User: The target is a pyrin domain-containing protein from Durocryptodira: MIKNHLLDTLKNLLEAEMKEFKSKLTDIKLEKGYHSHVPRCDLEKADAVELTELLISHYGEHYAVRVTTMVLDAINQRDRAERLRRATVAGQE
The starting nanobody is: QVQLVESGGGLVQAGGSLRLSCAASGRTSSIFAMGWFRRAPGKEREFVATILWRNGFTFYTDSVKGRFTISRDHAKNTVSLQMNSLRPEDTAVYYCAARDTIGRVQDAEEFDYWGQGTRVTVSA

Predicted structure:
């Protein structure tokens, strides 16, 4: 399930990495059709479970994965981005 | 099966306030998100505000941010929309909606349960 793969990825971020992730998530360039970022005040409060729900609620499952991998790449977490990409493609979810 | 009943609509002057309420009944334990969509004459139904049921995160369309506040009451299984600084362009039928699956909460077509709507008219 996409939700579970997102959660596993986000739970494994170290505190400093999560802070970088949240910061970049607020200003990453969004594709056409996506007009707003997740509000900073919600991100600051969110643990990994809440962040997963926020991303999916805001972007839908598929774009939540795409934006997550984009942000991970941008903060030099390419191994995690590739693992998530493979997990969601291989699952054909 | 979830039934939704809205209340609180009416006529108000521009700059005024209204509070909408929506009571959920039936199999409400599975609700993931509840919220409000509106339909103005001649337009498609548009997203207004949604709240995630368990954790309380809120989502608003840009034109209502800072003016509208969505809230939930777990004991009464209700969601409310406090509408302040109302403008004539807020005139619409407001529909309460709920969904029991996780997903994008801005898309009306993703919501499973709908109320009958309550009319809000904002006069200039």
């Amino acid at each position: 399930m996409i939700k579970n793969h997102l959660l596993d990825t986000l739970k494994n971020l170290l505190e400093a990495e999560m802070k970088e992730f949240k910061s970049k998530l607020t200003d990453i360039k969004l594709e056409k059709g996506y007009h707003s970022h997740v509000p900073r005040c919600d991100l600051e409060k969110a643990d990994a479970v809440e962040l997963t729900e926020l991303l999916i609620s805001h972007y839908g499952e598929h774009y939540a994965v795409r934006v997550t991998t984009m942000v991970l790449d941008a903060i030099n977490q390419r191994d995690r981005a590739e693992r998530l990409r493979r997990a969601t493609v291989a699952g054909q979810e | 099966q979830v039934q939704l009943v809205e209340s609180g609509g009416g006529l108000v002057q521009a700059g005024g306030s209204l509070r909408l309420s929506c009571a959920a009944s039936g199999r409400t334990s599975s609700i993931f998100a509840m919220g409000w969509f509106r339909r103005a004459p001649g337009k498609e139904r548009e997203f207004v505000a949604t709240i995630l049921w368990r954790n309380g995160f809120t989502f608003y369309t840009d034109s209502v941010k800072g003016r509208f506040t969505i809230s939930r009451d777990h004991a009464k299984n209700t969601v409310s929309l406090q509408m302040n600084s109302l403008r004539p362009e807020d005139t619409a039928v407001y529909y309460c909606a709920a969904r029991d699956t996780i997903g994008r909460v801005q898309d009306a077509e993703e919501f499973d349960y709908w109320g009958q709507g309550t009319r809000v008219t904002v006069s200039a």

Reply: All structures and binding outcomes here are computed, with no experiments behind them.

User: Numbering each chain sequentially, which way does changing the binder's phenylalanine 59 to tryptophan shift affinity?

Reply: Upward; predicted affinity rises. In CDR2, Phe59 rests against target Ser57 and His58. The larger tryptophan keeps both, reaches target Leu54 and, having a ring NH, can hydrogen-bond to His58. This mutant becomes the best design so far.

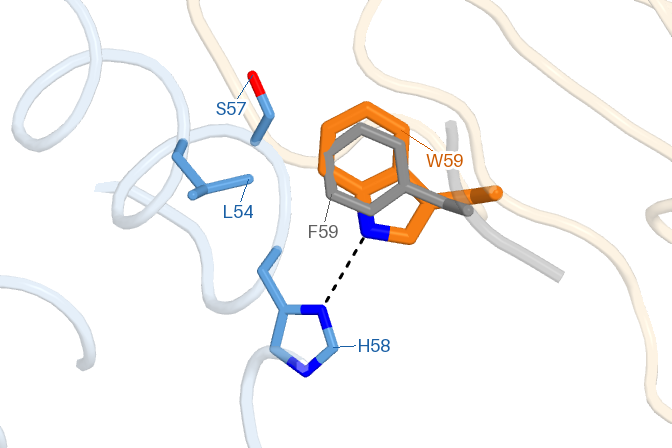
Phenylalanine 59 (gray) to tryptophan (orange), with target Leu54, Ser57 and His58 (blue). Throughout, dashed lines are the polar contacts of just the one model drawn; a bond that most other predictions lack is treated as absent in the text.

User: Does isoleucine 102 to methionine hurt binding?

Reply: Yes, predicted binding falls sharply. Both side chains at this CDR3 position meet target Lys3, Glu53 and Ile56, so the contacts don't explain the loss. Isoleucine's stiffer, branched shape may fit better.

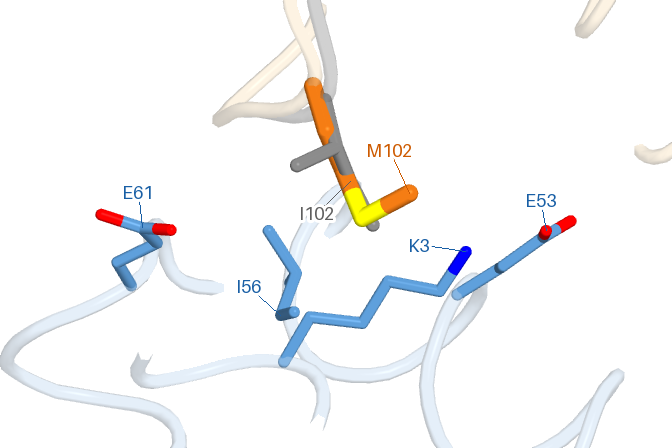
Isoleucine 102 to methionine, with target Lys3, Glu53 and Ile56.

User: What's the verdict on isoleucine 102 to tyrosine?

Reply: Unfavourable, with far weaker predicted binding. The mutant cannot be placed reliably on the target. Perhaps the ring is too bulky for isoleucine's spot against target Lys3, Glu53 and Ile56.

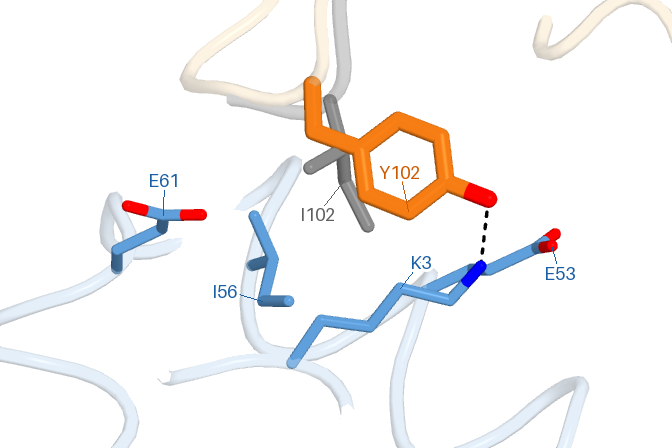
Isoleucine 102 to tyrosine, with target Lys3, Glu53 and Ile56.

User: Which way does glutamine 106 to tyrosine move affinity?

Reply: Neither; predicted affinity is about the same. Gln106 in CDR3 only grazes target Ser57 and His58. Tyrosine hydrogen-bonds to the His58 backbone, but binder Arg104 loses its bonds to the backbones of target Ile56 and His58, possibly cancelling the gain. Gln106 stays.

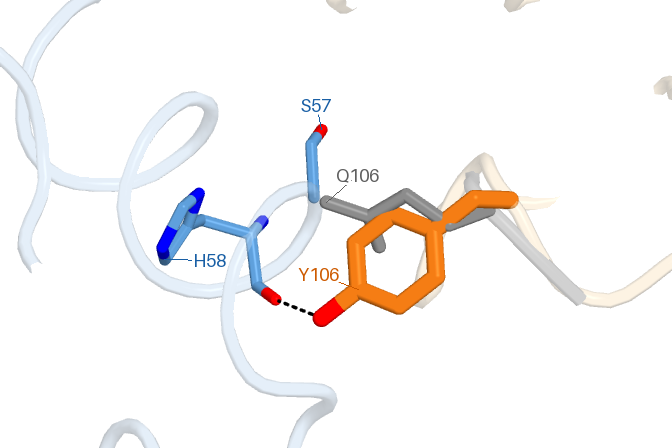
Glutamine 106 to tyrosine, with target Ser57 and His58.

User: Does arginine 104 to glycine weaken binding?

Reply: Yes, the predicted loss is large. Arg104 in CDR3 hydrogen-bonds to the target backbone at Ile56 and His58 and leans on His58 and Tyr59. Glycine yields no dependable binding arrangement, plausibly because it removes the side chain and loosens the loop.

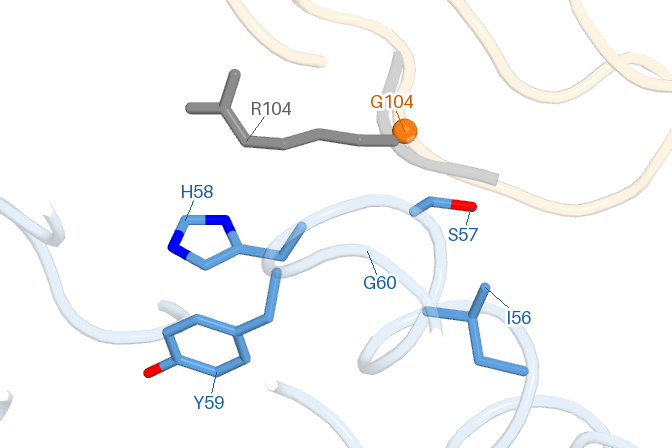
Arginine 104 to glycine, overlaid on the earlier design's pose, with target Ile56 through Gly60.

User: How does tryptophan 59 to threonine fare?

Reply: Unfavourably, with much weaker predicted binding. Threonine merely brushes target His58, giving up the hydrogen bond and the packing across target Leu54 and Ser57. It seems too short to cover this patch.

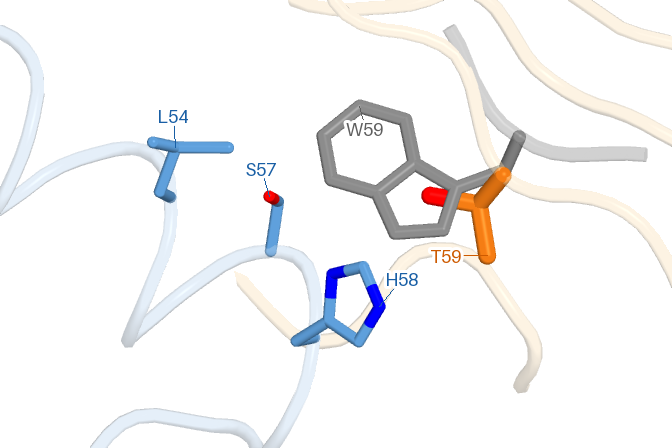
Tryptophan 59 to threonine, with target Leu54, Ser57 and His58.

User: Where does asparagine 55 to phenylalanine send affinity?

Reply: Upward; affinity is expected to rise. Asn55 in CDR2 hydrogen-bonds to target Glu53, whereas phenylalanine lies across target Val49, Glu50 and Glu53. Binder Leu52 also gains contact with Glu53. Glutamates have nonpolar stems, and covering these and the valine probably outweighs the lost bond. Phe55 joins Trp59 in the best design so far.

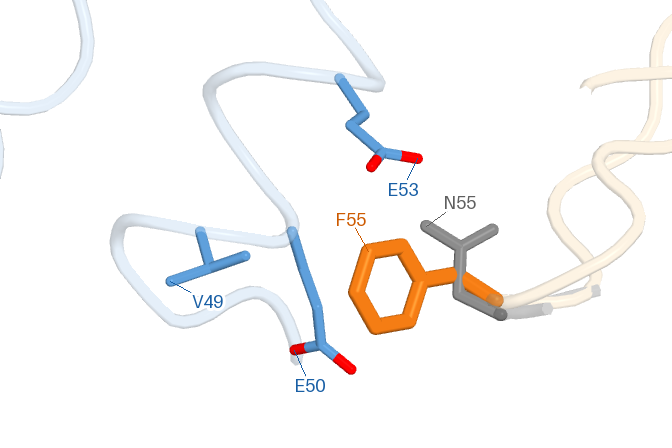
Asparagine 55 to phenylalanine, with target Val49, Glu50 and Glu53.

User: Does returning tryptophan 59 to phenylalanine hurt?

Reply: Yes, it hurts predicted binding. Phenylalanine here contacts target Leu54, Ser57 and His58, as tryptophan does, but lacks the hydrogen bond to His58. That suggests the bond is part of tryptophan's advantage.

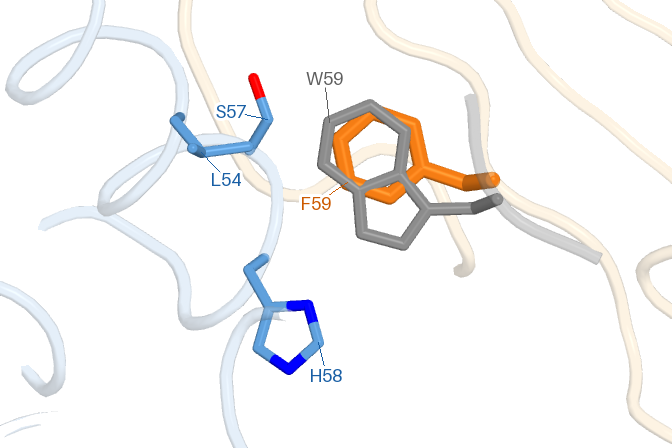
Tryptophan 59 to phenylalanine, with target Leu54, Ser57 and His58.

User: What's the verdict on arginine 104 to lysine?

Reply: Neutral; modelled binding is essentially unchanged. Arginine bonds to the target's His58 backbone and touches Tyr59. Lysine keeps Tyr59, adds target Gly60 and instead bonds backbone to backbone with target Ile56. Either long, positive side chain appears to serve, and Arg104 stays.

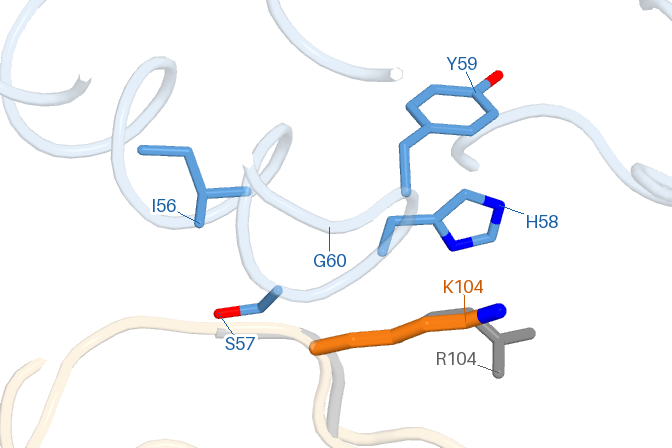
Arginine 104 to lysine, with target Ile56 through Gly60.

User: Which way does phenylalanine 57 to arginine shift affinity?

Reply: Downward; predicted affinity drops steeply. Phe57 in CDR2 sits against target Asp42, Glu50 and Leu54. Arginine still touches Leu54 and forms salt bridges with both acids, but binder Leu52 loses target Glu53, and binder Phe55 loses target Val49. Surface salt bridges compete with water and may not repay the disturbed packing.

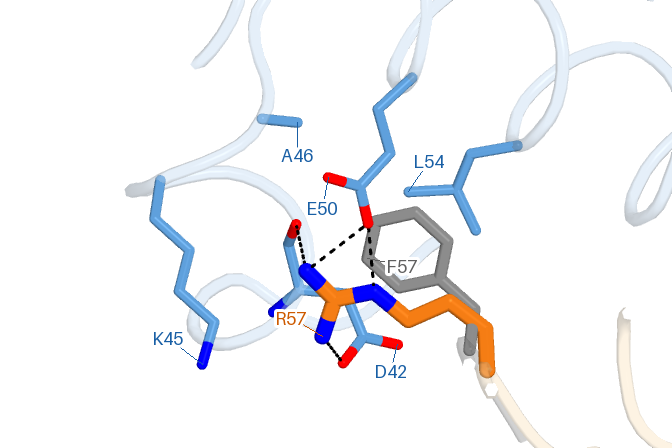
Phenylalanine 57 to arginine, with target Asp42, Glu50 and Leu54.

User: Does glycine 103 to tyrosine harm binding?

Reply: Yes, severely, in the prediction. Gly103 in CDR3 just skims target Ile56 and Ser57, and with tyrosine the binder's placement becomes uncertain. The loop may need glycine's small size or backbone freedom.

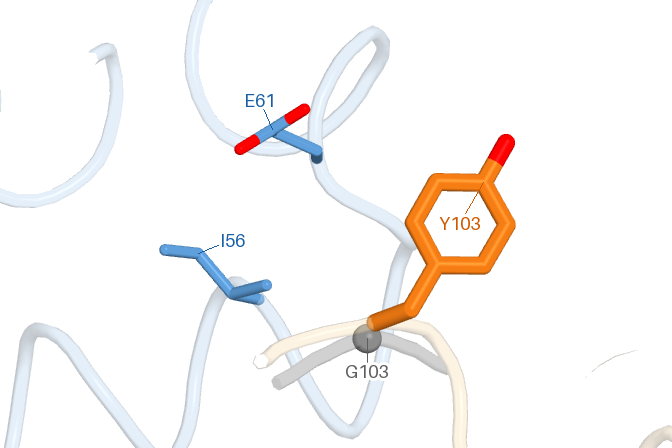
Glycine 103 to tyrosine, with target Ile56 and Glu61.

User: How does tryptophan 59 to serine come out?

Reply: Unfavourably, with weaker predicted binding. Serine keeps no lasting hold on target Leu54, Ser57 or His58. The binder's CDR1 residue Phe32 picks up target Ser57, apparently too little to compensate.

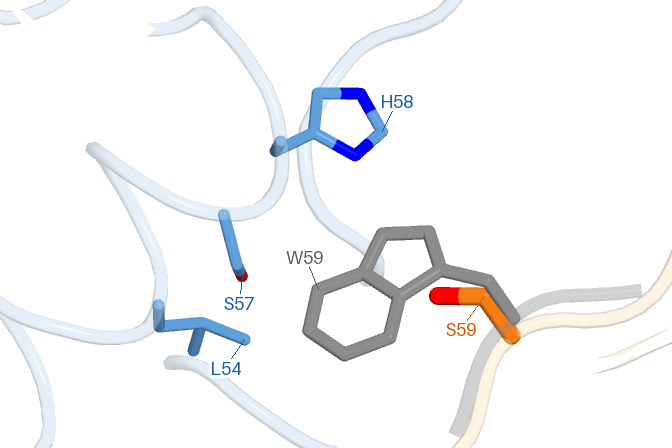
Tryptophan 59 to serine, with target Leu54, Ser57 and His58.

User: In which direction does phenylalanine 57 to leucine take affinity?

Reply: Downward, by a large predicted margin. Leucine retains target Leu54 but loses Asp42 and Glu50. Together with the arginine mutant, this suggests that the broad, flat ring matters, and that neither charge nor hydrophobicity alone replaces it.

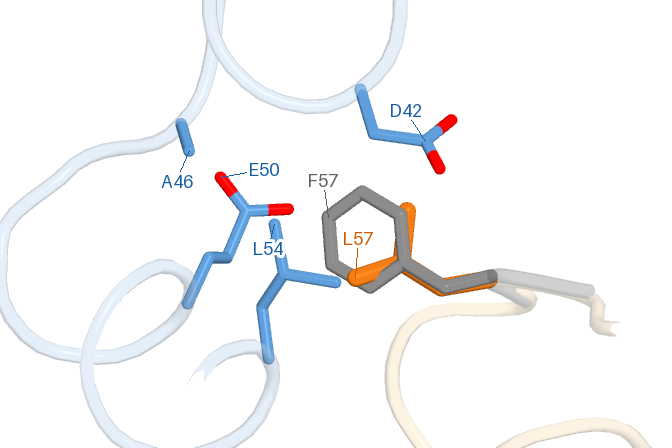
Phenylalanine 57 to leucine, with target Asp42, Glu50 and Leu54.

User: Does valine 105 to isoleucine hurt?

Reply: Yes, modelled binding weakens. Either residue at this CDR3 position nestles against target Ser57 and shares a backbone hydrogen bond with it. However, binder Ile102 loses target Glu53, so the extra carbon may nudge the loop.

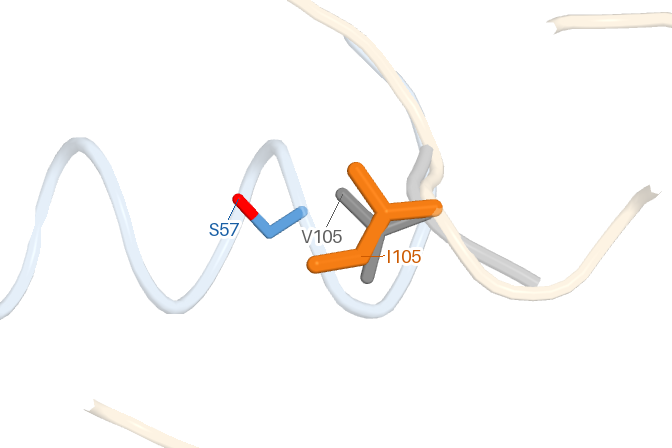
Valine 105 to isoleucine, with target Ser57.

User: What's the verdict on valine 105 to glutamine?

Reply: Unfavourable, with far weaker binding expected. The contacts with target Ser57 survive, but binder Ile102 loses target Lys3, and binder Arg104 loses its bond to the target's His58 backbone. The longer, polar side chain seems to unsettle its neighbours.

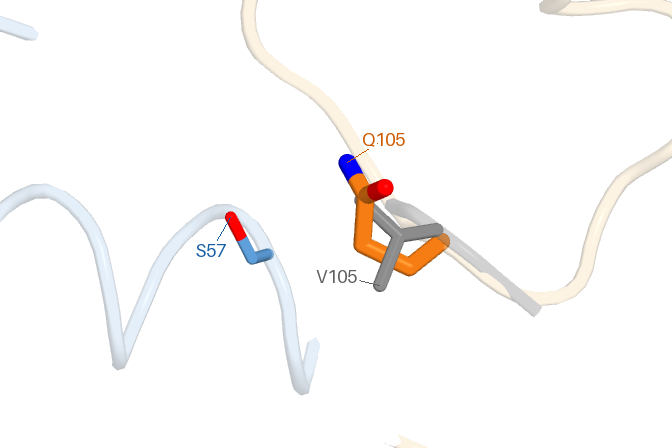
Valine 105 to glutamine, with target Ser57.

User: Which way does valine 105 to glycine move affinity?

Reply: Downward; predicted affinity falls greatly, and no trustworthy complex emerges. Glycine could in principle keep the backbone bond to target Ser57, so valine's branched side chain probably supplies needed packing and stiffness.

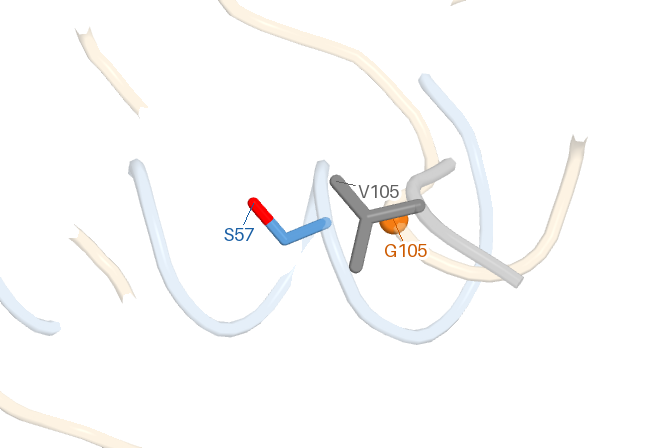
Valine 105 to glycine, with target Ser57.

User: Does arginine 104 to proline impair binding?

Reply: Yes, predicted binding is weaker. Proline touches target Gly60 but gives up Tyr59 and the bond to the His58 backbone, while binder Leu52 loses target Glu53. Its compact ring likely lacks the reach of arginine or lysine.

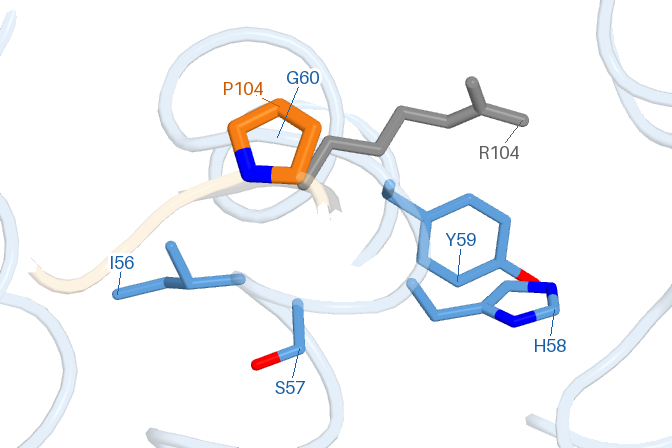
Arginine 104 to proline, with target Ile56 through Gly60.

User: How does threonine 101 to aspartate fare?

Reply: It is neutral; predicted binding hardly changes. Neither residue at this CDR3 position consistently meets the target, which may be why the added charge matters little. Thr101 stays.

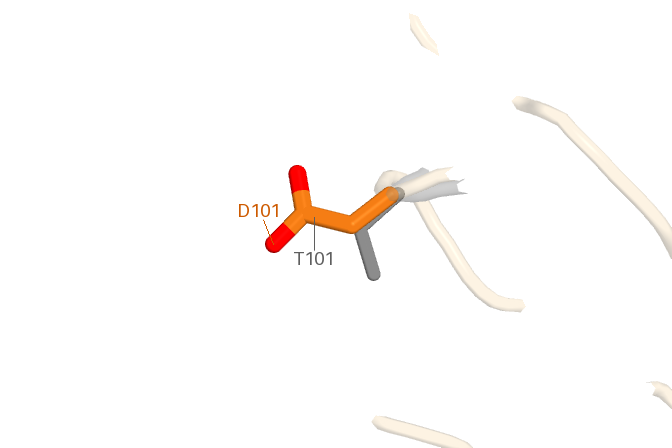
Threonine 101 to aspartate, with no target residue near enough to show.

User: Which design is best overall?

Reply: The one combining phenylalanine 59 to tryptophan with asparagine 55 to phenylalanine. Its interface is modelled confidently, and it is predicted to bind far better than the start: QVQLVESGGGLVQAGGSLRLSCAASGRTSSIFAMGWFRRAPGKEREFVATILWRFGFTWYTDSVKGRFTISRDHAKNTVSLQMNSLRPEDTAVYYCAARDTIGRVQDAEEFDYWGQGTRVTVSA

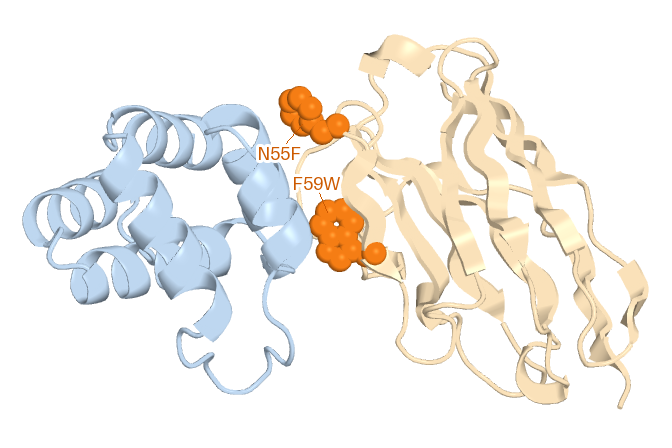
The final complex, with the target pale blue, the binder pale orange and the replaced side chains as orange spheres.

User: What does this target want from a binder?

Reply: The predictions favour aromatic CDR2 side chains spread over the target's helices: Phe55 on target Val49, Glu50 and Glu53; Phe57 on target Asp42, Glu50 and Leu54; and Trp59 on target Leu54, Ser57 and His58, with a hydrogen bond to the histidine. Binder Arg54 forms a salt bridge with target Glu53, which binder Phe32 and Leu52 also touch, though no replacement tests these.

In CDR3, they favour branched Ile102, tiny Gly103, a long, positive residue at 104, and Val105 bonded to the backbone of target Ser57. Binder positions 101 and 106 tolerate the replacements tried. The predictions argue against shrinking Trp59, trading the Phe57 ring for leucine or for arginine's salt bridges, putting glycine or proline at 104, and reshaping positions 102, 103 or 105.